Interviewer: The site on this pyrethroid hydrolase is rich in hydrophobic side chains, with polar groups scattered among them. How does a small binder cover the greasy surface without stranding those groups?

The target sequence is: MTTYVLVHGAFHGGWCWERLTPVLEAAGHEVYAPSLTGLGDRAAELTPEVGLDAHVNDIAGLIADEDLTDVVLVGHSYAGIVVTAVADQIPSRIALLVYLDTFVAHDGEAVADILPVNVQAFADAAQAEGEGWRVPVAGMPPGVEGCYGVTDEPDLGWLRSMQSPQSLRTFTDVLRLGNPAQLQRVPRAHIHCSGGGEAWTSLRQQLMPRSYPPAGEPVRDLDTGHDAMITKPDELAAVLDDLVTAHARSGSAHALQ

The starting 63-residue minibinder is: VTADLGTSSEELLQAIKELVEMYQESTDPEERREIIALLNEAIRRYMAVNFGISPDEVPRLPN

The two are predicted to dock like this:
Amino acid sequence: MTTYVLVHGAFHGGWCWERLTPVLEAAGHEVYAPSLTGLGDRAAELTPEVGLDAHVNDIAGLIADEDLTDVVLVGHSYAGIVVTAVADQIPSRIALLVYLDTFVAHDGEAVADILPVNVQAFADAAQAEGEGWRVPVAGMPPGVEGCYGVTDEPDLGWLRSMQSPQSLRTFTDVLRLGNPAQLQRVPRAHIHCSGGGEAWTSLRQQLMPRSYPPAGEPVRDLDTGHDAMITKPDELAAVLDDLVTAHARSGSAHALQ
Amino acid sequence: VTADLGTSSEELLQAIKELVEMYQESTDPEERREIIALLNEAIRRYMAVNFGISPDEVPRLPN
């Protein structure tokens, strides 16, 4: 039995995990898929003051309130910075930190430092349509397949109906690490959504070098678009299980005398 | 803004790489904003060349 905490990316909510959650639960796992403040079923809580700290506190608070331990913490997209900050605050609670098609932010960085083209566009849209702070739902540049890799028309309609605006502050607030030595000891793994092929992965490598870990951290490719939890939920569950199993065997090998 | 971004997939990717490096080294806000504009254009052209989207047909999204 594994305890998963699944953290959604920008303009999404806990709803994006609804296809993955039952697959993991049927396999005997405990799953938490919260919405971040101002997003998903918490969209009514959106204000200009919703920042990175609010999103970090959402997840750290959940883990504390439910007294969760040995957590596999999964951050999708934007949530790469959120889950890094959570693991920094409560490293003893995290068994494995999983970066799902996302980046590893460093101390002193905001999302704006990692994805400056995207965040400049967000700032411009917030100025034009969001009173300077409310970022309207932004399409990712189309992968090779629709919006966020979703191409099936019913699913695309559903995705668009569920997405909601996000506070600009969440992209411009700077990550501050208080426990960098402890954070560095938290095991990390990465899943790259490679459905756009070599042309897409070459571009991503140039734009998001923070998605490419130091040698020795596990990396898995998943042949789908960015919203893998929607397009390939069974395959994503299998990749997560593989990473958790590989992590457990590494710990057992070290424990052998 | 007068950068020659190139036209082939390989030329555009090289231009993107160079622009990312320039951005990381720059501390001037106006220069950084110019580099972002060039990156945005290079990315749009790269997407058009590799995924069959004309530069003139690429949706103008707040990005």

Designer: It begins with two helices against the target, followed by a loop tail that makes little contact. All structures and binding changes here are computed, not measured.

Interviewer: Should a binder variant with Y46W, L61R and P62S bind worse than the parent sequence?

Designer: Yes, far worse, by prediction. On helix 2, tryptophan still covers target A199 and L203 but loses tyrosine's hydrogen bond to the A199 backbone, a plausible cost. The tail substitutions add little contact, and the pose shifts.

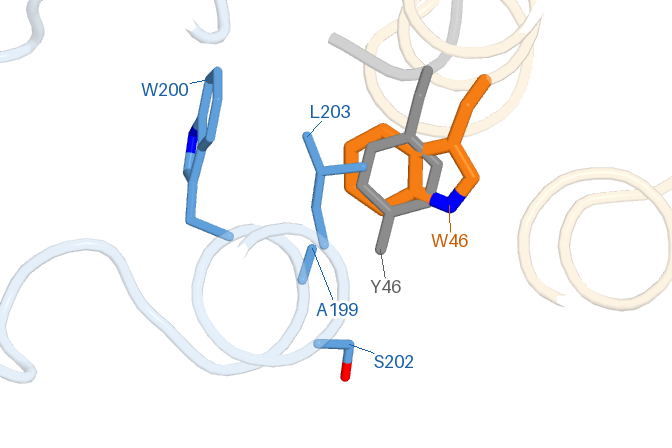
Y46W near target A199 and L203, with the old side chain gray, the new one orange and target residues blue. Dashes in these pictures mark polar contacts in a single prediction; the text counts only contacts that most of the models share.

Interviewer: Would P59F with L61Y be a step backward?

Designer: No, a predicted step forward. Neither tail position had a steady contact before. In a shifted pose, F59 meets target V117 and Y61 lies against target V137, A138 and G139, so the rings probably help by burying surface. This becomes the parent sequence.

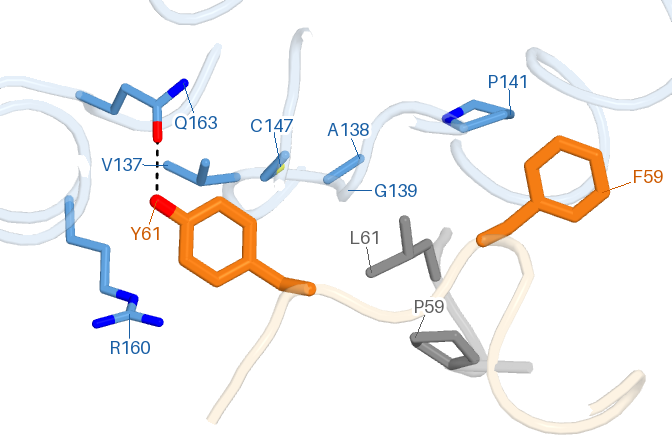
L61Y and P59F near target V137, A138 and G139, with the old binder overlaid on the new pose.

Interviewer: Suppose someone swaps in I43K and F59D. Is that an upgrade?

Designer: No, a large predicted downgrade. Both positions lose target V117 as the pose moves, though K43 on helix 2 keeps target L207. Charged groups are probably poor replacements against that hydrophobic surface.

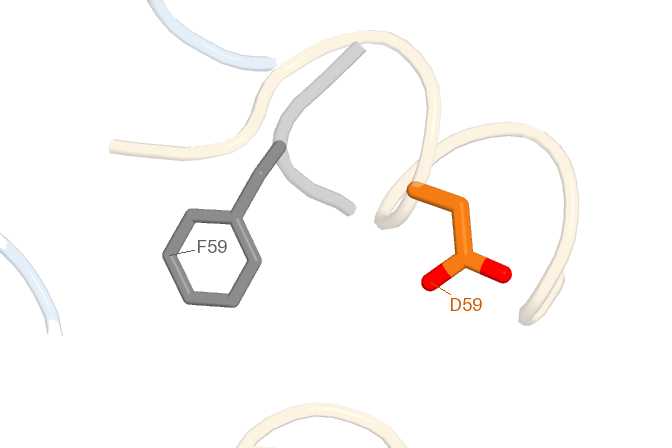
F59D, with the old binder overlaid on the new pose and no target residue close enough to draw.

Interviewer: Would I regret ordering L13K, R32H and N50H?

Designer: Probably; predicted binding falls sharply. K13 on helix 1 gains a hydrogen bond to target S202, H32 loses a faint contact with target D113, and H50 stays on target A199. The binder's unchanged Y46 loses its hydrogen bond and packing with A199, which may outweigh the new bond.

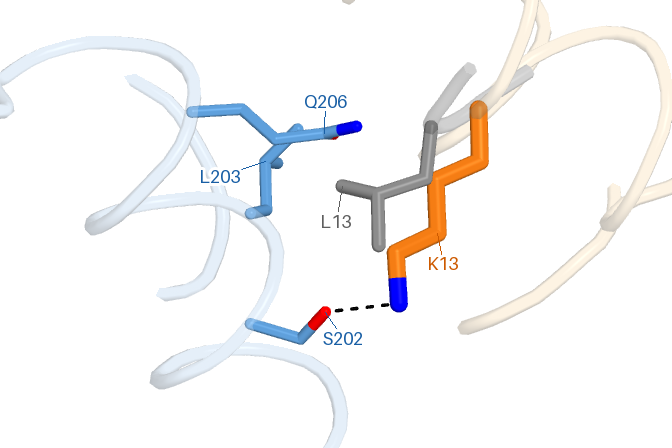
L13K near target S202, L203 and Q206.

Interviewer: Should E57A, R60Q, Y61L and N63I together bind worse than the parent sequence?

Designer: No, they should bind better, and all are carried forward. The pose shifts, and the terminal residue, formerly grazing target R160, now packs its isoleucine against target L115, F122 and F171. Its backbone hydrogen-bonds to target A10, S77 and Y78. The restored L61 moves to target W200 and L207, Q60 reaches target A121 and F122, and A57 has no steady contact. I infer that the tail now forms an anchor, though no single substitution can take the credit.

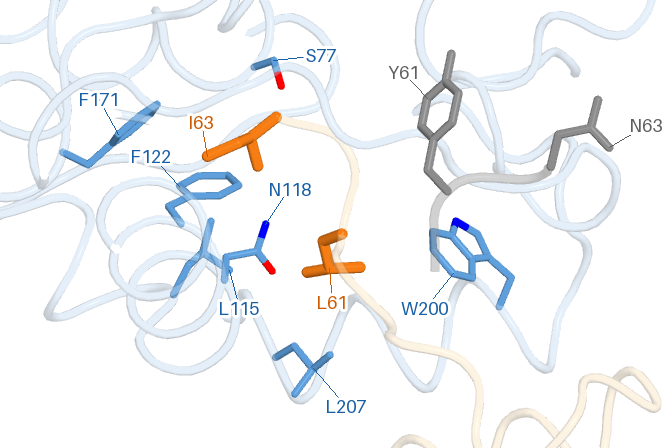
Y61L and N63I near target S77, F122, F171 and W200, with the old binder overlaid on the new pose.

Interviewer: Would M47W, L61V and I63V be a step backward?

Designer: Yes, predicted binding worsens. W47 on helix 2 touches more of the target, but V61 loses target W200, and V63 loses target L115 and F171. The backbone hydrogen bonds survive, suggesting that the shorter side chains underfill the site.

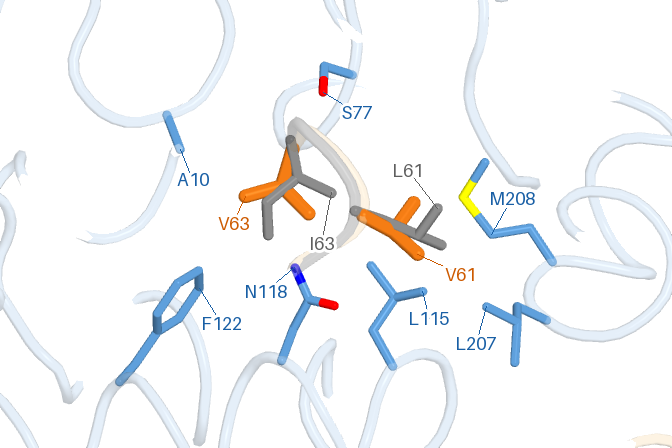
I63V and L61V near target L115, F122, L207 and M208.

Interviewer: Are I36L, N50E and F51Y an upgrade?

Designer: No, a predicted downgrade. On helix 2, L36 and E50 keep the old partners, while Y51 gives up target V144 and gains a hydrogen bond to the target's W200 backbone. These contacts don't clearly explain the decline.

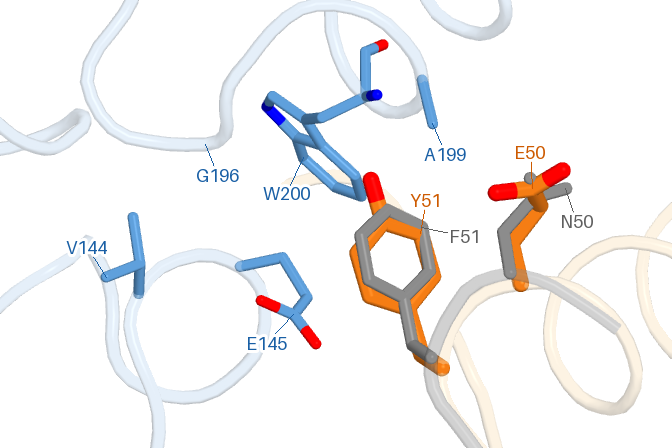
F51Y and N50E near target V144, A199 and W200.

Interviewer: Is R32K with I43F an order I'd regret?

Designer: Probably, since it is expected to bind worse. In the current parent sequence, R32 on helix 2 forms a salt bridge with target D113. Lysine keeps the charge but loses the bridge, perhaps for want of arginine's reach. F43 also trades target V117 for L203, so either could be responsible.

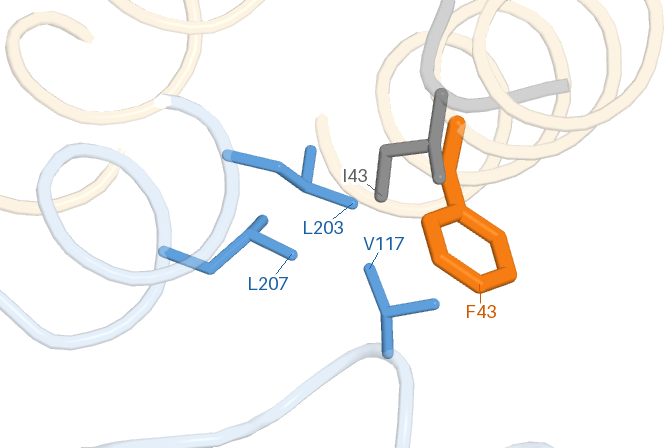
I43F near target V117, L203 and L207.

Interviewer: Should the I36F and P62A variant bind worse?

Designer: Yes, much worse in the prediction. F36 leaves target P116 for A121 as the pose shifts. P62 touched target Y148, W200 and H226, with a backbone hydrogen bond to H226; alanine keeps only the H226 packing. Extra bulk on the helix and too little in the tail may both contribute.

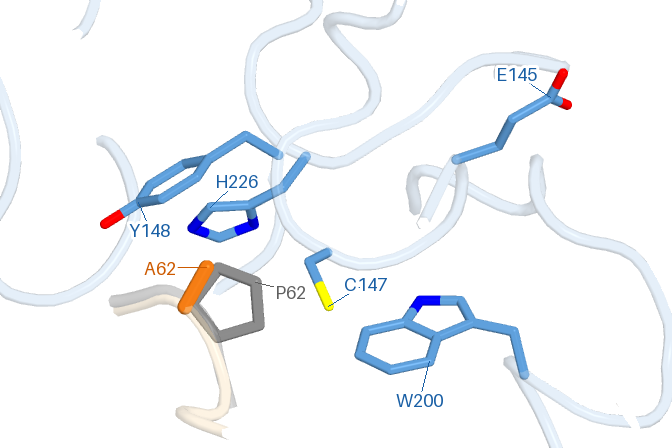
P62A near target Y148, W200 and H226.

Interviewer: Would V20I, N40E and F51Y be a step backward?

Designer: No, the prediction is more like standing still, so the parent sequence stays. I20 on helix 1 firms up contact with target Q206 and L207, and E40 on helix 2 does so with target V117. Y51 again loses target V144, now hydrogen-bonding to the backbones of target G196 and W200. Tyrosine seems tolerable in this company, but added contacts bring no net gain.

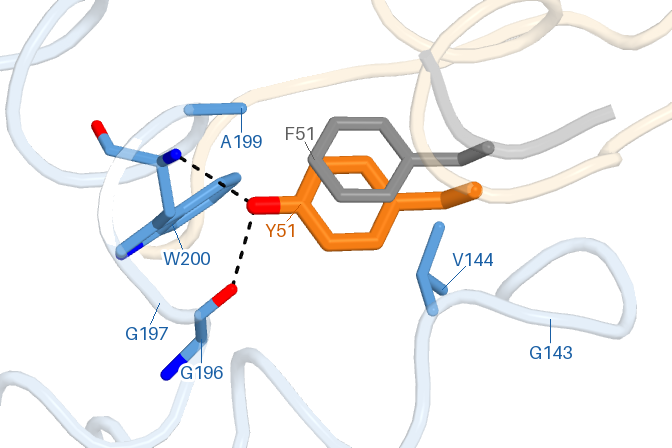
F51Y near target G196, A199 and W200.

Interviewer: Suppose we try L13T, I36W, Y46M and I53F. An upgrade?

Designer: No, a severe predicted downgrade. The original residues touched target S202, P116, A199 and V144, respectively, among others. The variant has no reliable modelled placement, so I can't describe new contacts, although methionine cannot supply Y46's hydroxyl.

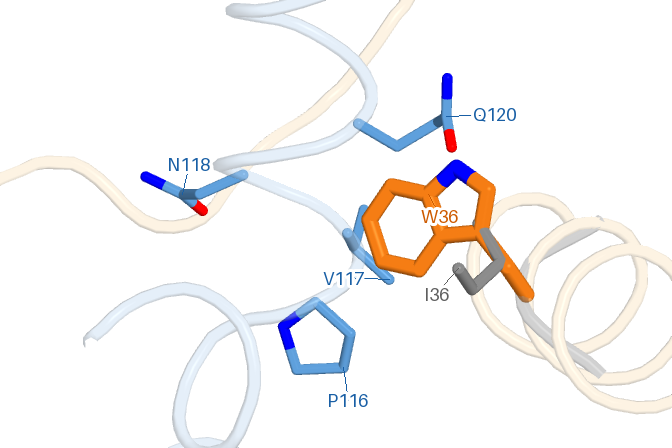
I36W near target P116, V117 and Q120, with the variant overlaid on the earlier pose.

Interviewer: Would I regret L13K, I36K, L39G and Q60M?

Designer: Probably; predicted binding is far poorer, and again the placement is too uncertain to interpret. I36 and L39 both covered target V117. Lysine brings charge there, while glycine removes a side chain and tends to destabilize helices, but those explanations are tentative.

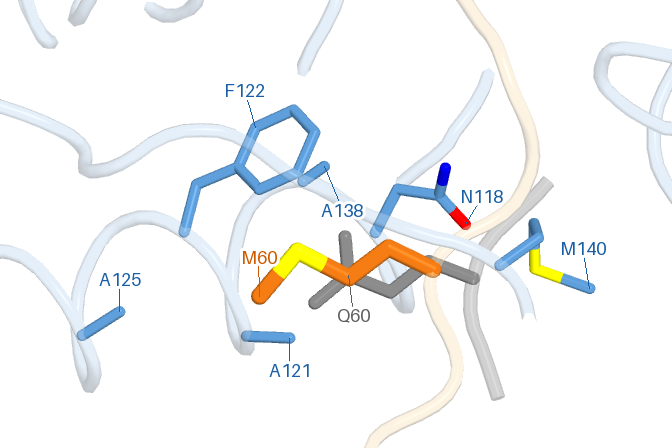
Q60M near target A121, F122 and M140.

Interviewer: Should F51E, P62K and I63V bind worse than the parent sequence?

Designer: Yes, they should bind far worse. E51 loses the ring's contacts with target V144, A199 and W200. In the shifted pose, K62 moves to target M140, and V63 retains only its backbone bond to target S77. The new charges probably suit these hydrophobic surroundings poorly.

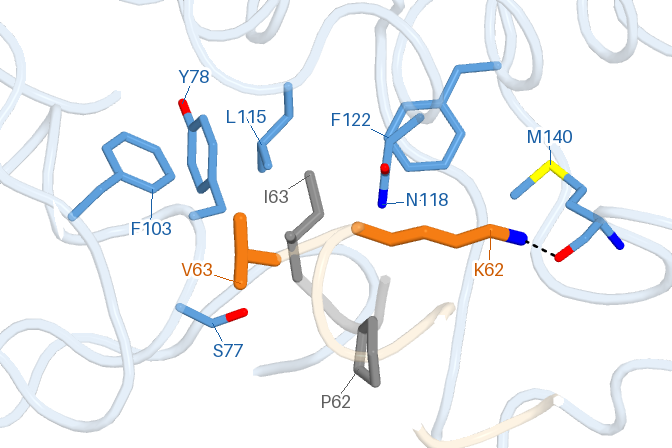
I63V and P62K near target S77, F122 and M140.

Interviewer: Would R32E, F51H, P62F and I63T set us back?

Designer: Yes, binding worsens in the prediction. E32 loses the salt bridge to target D113, whose charge it now shares, and H51 has no steady contact. T63 keeps its backbone bonds but loses target L115 and F171. F62 packs extensively in a shifted pose, including against target F103, W200 and M208, but apparently cannot compensate.

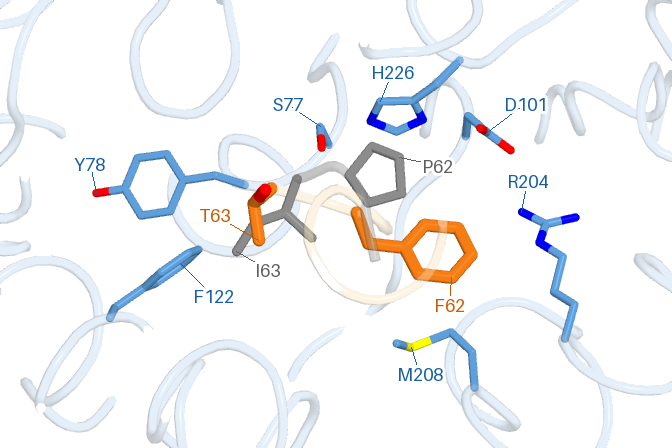
I63T and P62F near target S77, Y78, F122 and M208.

Interviewer: Would Y23K, Q24W and P62L be an upgrade?

Designer: Yes, a predicted upgrade, and all are kept. On helix 1, K23 retains target P116 and adds hydrogen bonds to the backbones of target D113 and I114. Position 24, previously without steady contact, lays its tryptophan against target E109, D113 and I114. L62 keeps W200 but loses the target's Y148 and H226, so I suspect the gain comes from the helix.

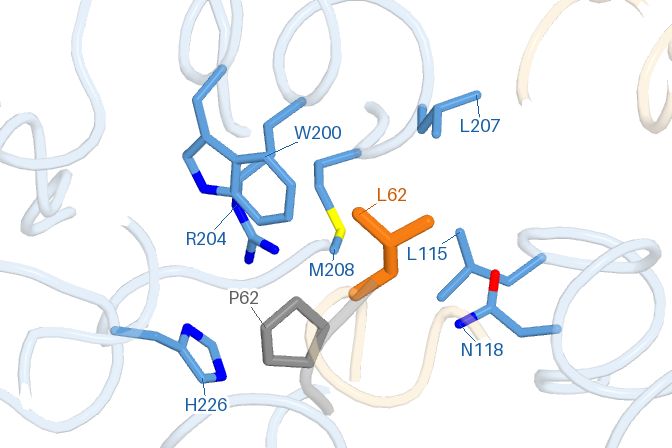
P62L near target W200, L207 and H226.

Interviewer: Which design comes out best overall?

Designer: That variant, with a confidently modelled interface and far better predicted binding than the start. It carries Y23K, Q24W, E57A, P59F, R60Q, P62L and N63I.

Its sequence is: VTADLGTSSEELLQAIKELVEMKWESTDPEERREIIALLNEAIRRYMAVNFGISPDAVFQLLI

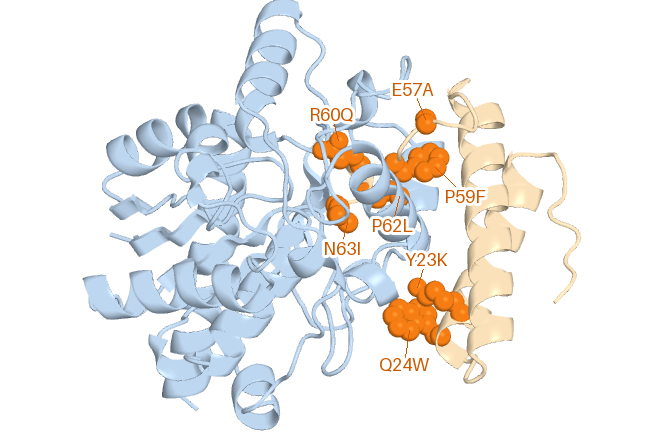
The final complex, with the target pale blue, the binder pale orange and side chains that differ from the start as orange spheres.

Interviewer: So what does this target want from a binder?

Designer: The predictions favor a hydrophobic tail, with I63 reaching target L115, F122 and F171, its backbone bonded to target S77 and Y78, and leucines 61 and 62 on target W200. On helix 2, they favor aliphatic residues at 36, 39 and 43 over target P116, V117 and L207, Y46 bonded to target A199, and phenylalanine or perhaps tyrosine at 51. Around target D113, they favor the binder's R32, K23 and W24.

They disfavor variants that put charge on the hydrophobic contacts, shorten residue 63, enlarge residue 36, or lose the Y46 hydrogen bond or R32 salt bridge. Since substitutions always come in groups here, each preference is an inference.